Designing a minibinder against an FAD dependent oxidoreductase

The target is an FAD dependent oxidoreductase domain-containing protein from Bacillaceae, and the sequence may cover just one domain.

Target sequence: MYEWVIIGGGIHGCTVANFLVKSGKTVIDDIRLIDPHAEPMARWKRNTNRIGMEYLRSPVVHHIDIHPFSLQKYSTSGDSRDFYGYYKRPKLDLFNEHSDSVLRDFDIKKAWHQRIIKNGVKSSKTPAIKARLRKSCFIS

The binder has 68 residues and starts as: DDDVFAAVEAEIDDDSVKNVVFVINVSPDEADEVLALLRSTARRLRERGFTVEILEPNGYVFFLIVRQ

A model of the two together, with the target as the first chain:
Amino acid sequence: MYEWVIIGGGIHGCTVANFLVKSGKTVIDDIRLIDPHAEPMARWKRNTNRIGMEYLRSPVVHHIDIHPFSLQKYSTSGDSRDFYGYYKRPKLDLFNEHSDSVLRDFDIKKAWHQRIIKNGVKSSKTPAIKARLRKSCFIS
Amino acid sequence: DDDVFAAVEAEIDDDSVKNVVFVINVSPDEADEVLALLRSTARRLRERGFTVEILEPNGYVFFLIVRQ
């Protein structure tokens, strides 16, 4: 039995889960994240790698943790090697390492539920849901 | 769209769950169309007795929150 079910384990779904736990709304054992991928943020990592992203477009305060300076404090250098420009846009590798650390700290793997789409079978609404939701920008 | 409503309804029919959050990624170009679909879905869910919220924390994502 789960108090919360989150459909979509991308960046935003992981952010919701982290917020619910760290704000004290629930505990990780009462959350289930449902996503077709085996690992959190898999689509983000695939897409950013495919386009060759080196630095994020967003400033250092935009990340998955609820504490705004969490990413900046995570950086051991805190300088131009990890960030670009006036708004301190983080290096992608640093952002991913920080995200992975945050996810480990609240034990997201306990909540992770991979749902695999079965090939050649349309007996479930899951494949139709994903196709329709993707067209409407639904579920990471 | 009836297909979107059916897809959402299928995920919330599990009575063992108190709260369901649908994470909807959206491009700015599609935001109005997607919001209209979510509002229609929310209305139909509310008619069935669910408490439904739509949140837009930024220009790239909606959350559809359905409570029993």

The site includes the target's strand from W4 to I7, a helix carrying H12 and V16, the loop residue R115, and the stretch from I129 to F138. All structures and binding outcomes here are computed, not measured. Each design is made from the working design, the best so far, and replaces it only if predicted to bind better.

1. Is N to L at position 58, in a binder loop, an upgrade? Result: No, a predicted downgrade. N58 grazes the target's H12, while L58 finds no steady partner and the binder shifts. Leucine cannot form side-chain hydrogen bonds, so this spot may prefer a polar group.

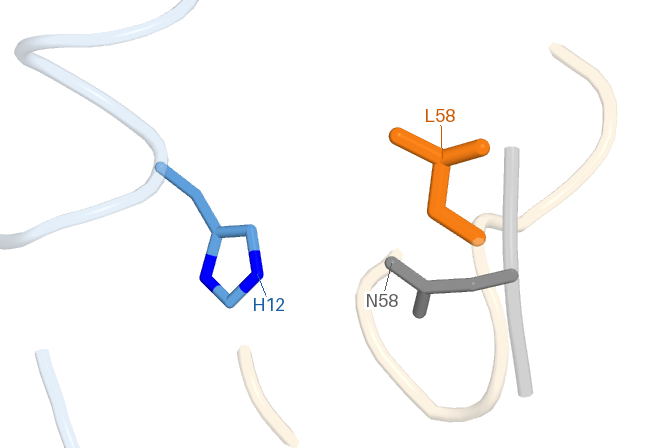
N to L at position 58 near the target's H12, with the old side chain gray, the new one orange and target residues blue. Throughout, dashed lines are the polar contacts of just the one model drawn; the discussion ignores those that don't recur across predictions.

2. Is binding better after D to P at position 3, in the first helix, and V to T at loop position 26, or not? Result: Better, yes, by prediction, and this becomes the working design. The binder repositions: residue 3 trades the target's R132 for hydrophobic I129, and residue 26 brushes S136 instead of C137. Proline suits a helix start and threonine an exposed loop, but neither change is tested alone.

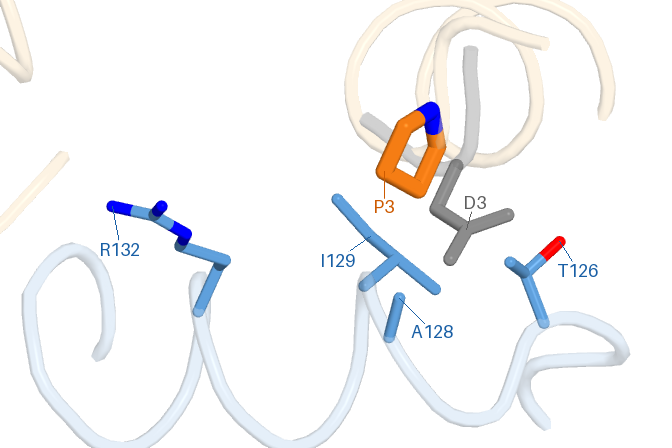
D to P at position 3, with the target's T126, A128, I129 and R132.

3. Does L to F at position 37, in the second helix, strengthen or weaken the complex? Result: It does neither in the model. L37 hardly reaches the target's R132, whereas F37 rests against L133. The pose moves and hydrogen bonds are both gained and lost elsewhere, perhaps canceling any benefit.

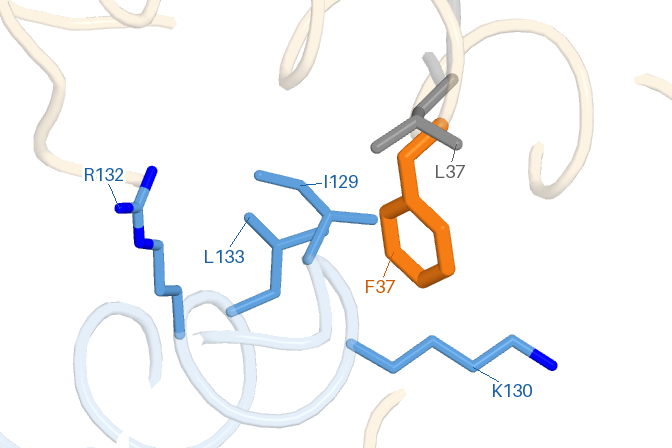
L to F at position 37, with the target's I129, K130, R132 and L133.

4. Is binding gained or reduced with K to E at loop position 18 and V to I at position 61, in the third strand? Result: Predicted binding is reduced. K18 lightly touches the target's Y2 and E3, and E18 puts a negative charge beside that acidic E3. I61 keeps valine's contact with the target's H12, though the binder's N58 loses a hydrogen bond to it. Repulsion is a plausible cause, but the changes are not separated.

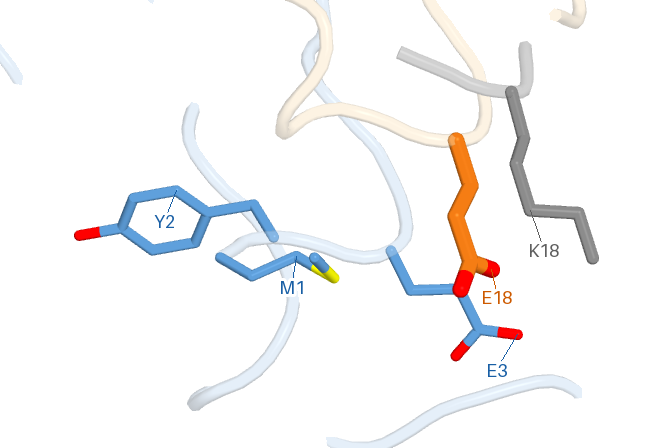
K to E at position 18, with the target's M1, Y2 and E3.

5. Only variants that improve binding fit the budget. Does F to W at position 63, in the third strand, qualify? Result: It doesn't; predicted binding goes down. F63 lies against the target's H12 and V16, but W63 keeps only V16, and the binder's N58 loses its bond to H12. The larger ring probably fits this helix face less well.

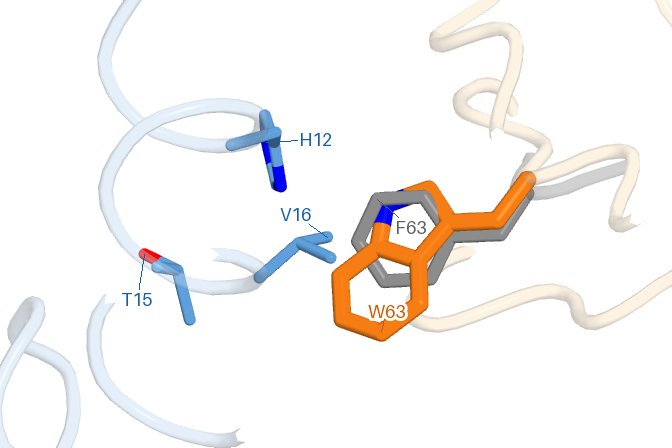
F to W at position 63, with the target's H12, T15 and V16.

6. Is pairing P to Y at position 3 with I to V at position 24, in the first strand, harmful or helpful? Result: Neither, the prediction suggests. In a shifted pose, Y3 meets the target's L133 rather than I129, and the shorter V24 loses isoleucine's contact with C137. The binder's E11 gains contacts with the target's V5 and I34, so gains and losses may balance.

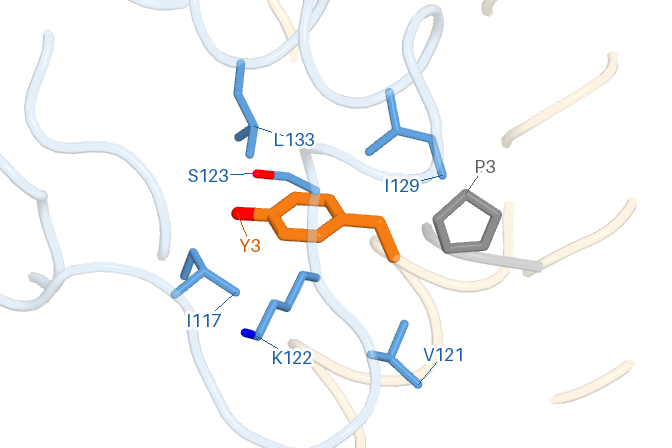
P to Y at position 3, the old binder overlaid on the new pose, with target residues including V121, I129 and L133.

7. Is R to Q at position 67, in the third strand, an upgrade? Result: No, more of a sidegrade in the model. Both side chains only skim the target's W4, so the positive charge seems to matter little here.

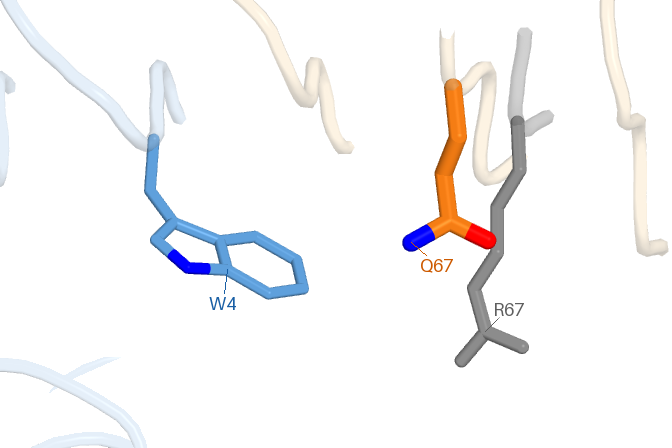
R to Q at position 67, with the target's W4.

8. Is binding better after L to I at position 37, or not? Result: Not better; it is predicted to be about unchanged. The pose shifts, and I37 exchanges a faint touch on the target's R132 for packing against L133. As with phenylalanine, this hydrophobic contact brings no evident advantage.

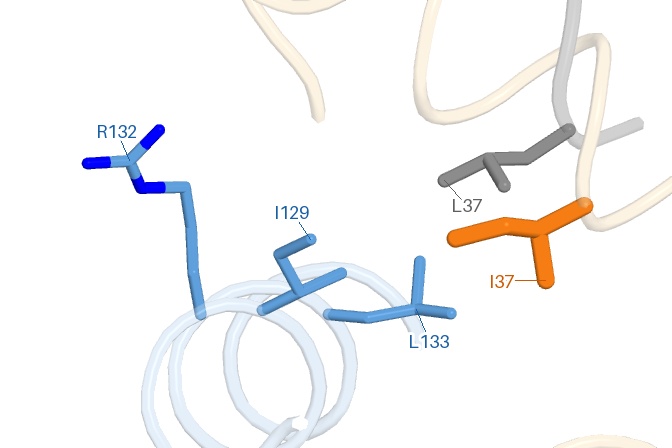
L to I at position 37, with the target's I129, R132 and L133.

9. Does F to H at position 22, in the first strand, strengthen or weaken the complex? Result: It strengthens the modelled complex and is carried forward. Both rings lean on the target's I7. With the smaller, more polar histidine, the binder resettles: its E11 adds contacts with the target's V5 and I34, its K18 forms a backbone hydrogen bond with E3, and its V21 leaves I6. The same gains appear in design 6 without net benefit, so they may not be the whole explanation.

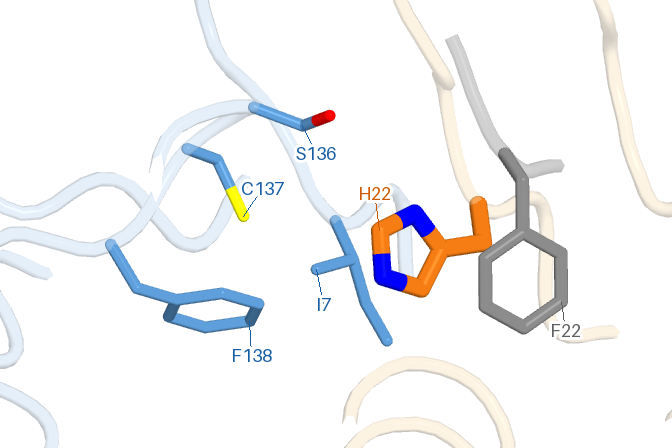
F to H at position 22, with the target's I7, S136, C137 and F138.

10. Is binding gained or reduced with V to L at position 61? Result: Neither; predicted binding holds about level. Despite a shift in pose, both side chains sit against the target's H12, which apparently accepts either size.

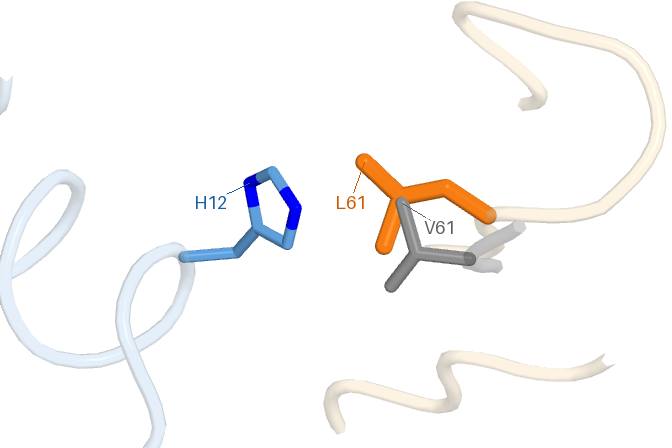
V to L at position 61, the old binder overlaid on the new pose, with the target's H12.

11. If only improved binding is worth paying for, does E to D at position 11, in the first helix, qualify? Result: It doesn't; predicted binding falls sharply. E11 lies across the target's V5, I7 and I34 and forms a salt bridge with R115. D11 scarcely reaches I7 or R115, and the pose shifts. Aspartate has the same charge but one less carbon, so reach appears essential.

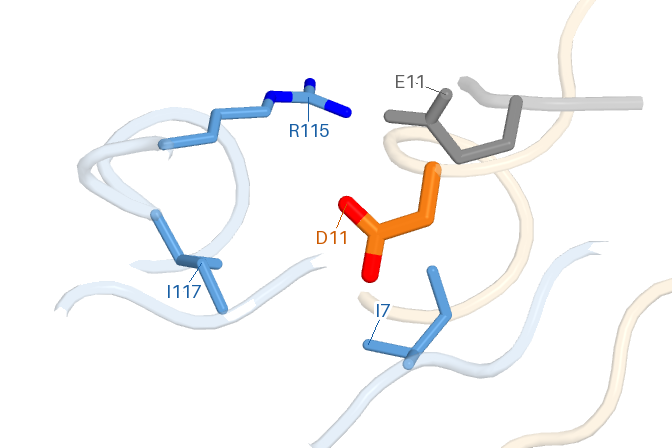
E to D at position 11, the old binder overlaid on the new pose, with the target's I7, R115 and I117.

12. Is D to E at loop position 2, together with E to D at position 11, harmful or helpful? Result: Very harmful, according to the prediction. Neither acid at position 2 holds a target contact, and D11 loses all of glutamate's packing and its salt bridge. Design 11 shows that shortening residue 11 is enough for such a drop.

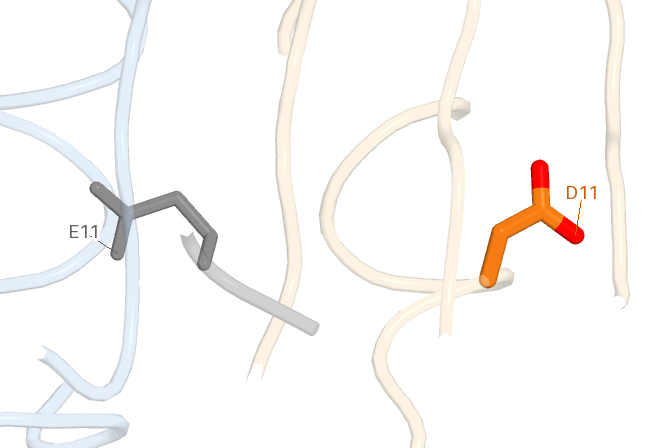
E to D at position 11, the old binder overlaid on the new pose, with no target residue near enough to draw.

13. Is V to R at loop position 17, plus H to M at position 22, an upgrade? Result: No, a computed downgrade. R17 gives up valine's contact with the target's V5, a hydrophobic partner ill suited to a charge. M22 keeps the target's I7 and adds C137, but the binder moves and its E11 leaves I7 and I34. Either change could be responsible.

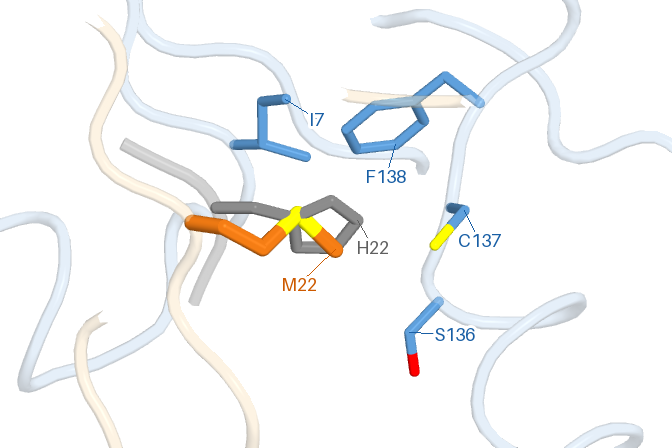
H to M at position 22, with the target's I7, S136, C137 and F138.

14. Is binding better after N to E at position 25, in the first strand, or not? Result: Better, yes, in the model, and the working design takes it on. N25 only brushes the target's H12, R43 and S136. In an adjusted pose, the longer, negative E25 forms a salt bridge with R43, the likely source of the gain.

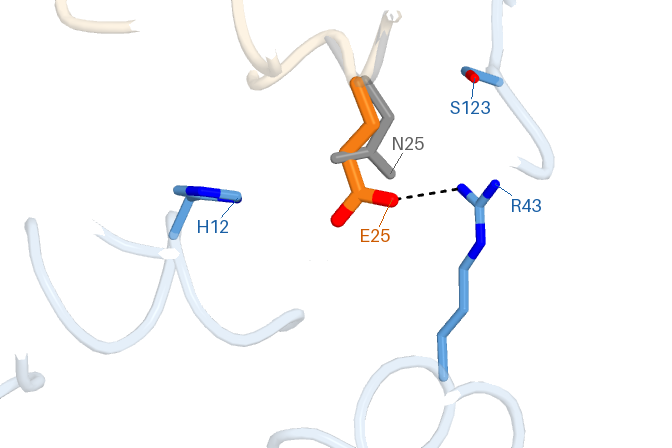
N to E at position 25, the old binder overlaid on the new pose, with the target's H12, R43 and S123.

15. Do E to L at position 53, in the second strand, and F to L at position 63 strengthen or weaken the complex? Result: They greatly weaken the predicted complex. L53 loses a marginal contact with the target's C137. F63 by now touches the target's H12, V16 and L133, while L63 just grazes V16, and the shifted binder also lets go of N119, V121 and S123. Losing the ring is the likelier cause, though it is not isolated.

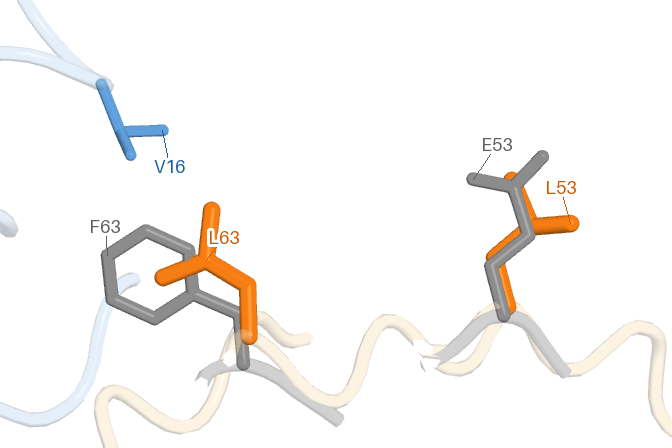
F to L at position 63 and E to L at position 53, the old binder overlaid on the new pose, with the target's V16.

16. Is binding gained or reduced with Q to R at position 68, the binder's last residue? Result: Neither; it is predicted to stay much the same. Neither side chain engages the target steadily. Elsewhere, a hydrogen bond to the target's E3 appears and contacts with V121 and S123 disappear.

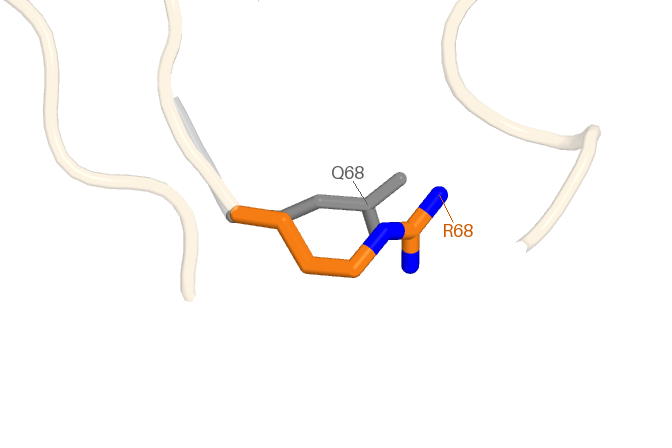
Q to R at position 68, with no target residue near enough to draw.

17. On a budget reserved for improved binding, does E to V at position 25 with F to L at position 63 qualify? Result: It doesn't; predicted binding declines. Uncharged V25 cannot form the salt bridge to the target's R43, and L63 keeps V16 but loses H12 and L133. Both losses probably count, in unknown shares.

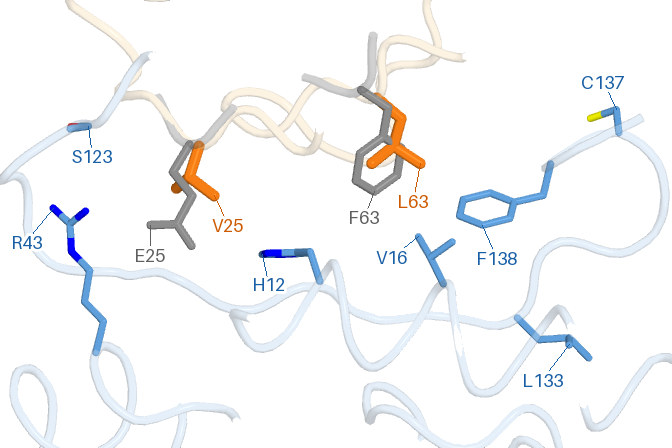
E to V at position 25 and F to L at position 63, with target residues including H12, V16, R43 and L133.

The best overall is design 14, which carries P3, H22, E25 and T26. It is predicted to bind far better than the start, with a confidently modelled interface.

Final sequence: DDPVFAAVEAEIDDDSVKNVVHVIETSPDEADEVLALLRSTARRLRERGFTVEILEPNGYVFFLIVRQ

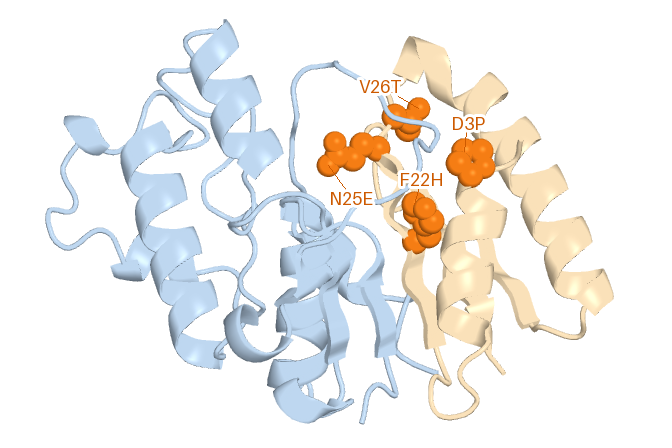
The final complex, target pale blue and binder pale orange, with side chains that differ from the start as orange spheres.

The predictions favor a binder whose K18, N19, V21 and V23 pair backbone to backbone with the target's E3, V5 and I7. At binder position 11 they favor glutamate, long enough to cross the target's V5, I7 and I34 and reach R32 and R115. They also favor glutamate at 25 for the target's R43, histidine at 22 against I7, and phenylalanine at 63 against H12, V16 and L133. P3 and T26, supported only as a pair, meet the target between K118 and S123.

Binder positions 37, 61, 67 and 68 tolerate the single changes tried. The predictions argue against aspartate at 11, leucine at 58 and tryptophan at 63. Less certainly, since these come only in pairs, they disfavor leucine at 63, valine at 25, arginine at 17 and an acid at 18 beside the target's E3.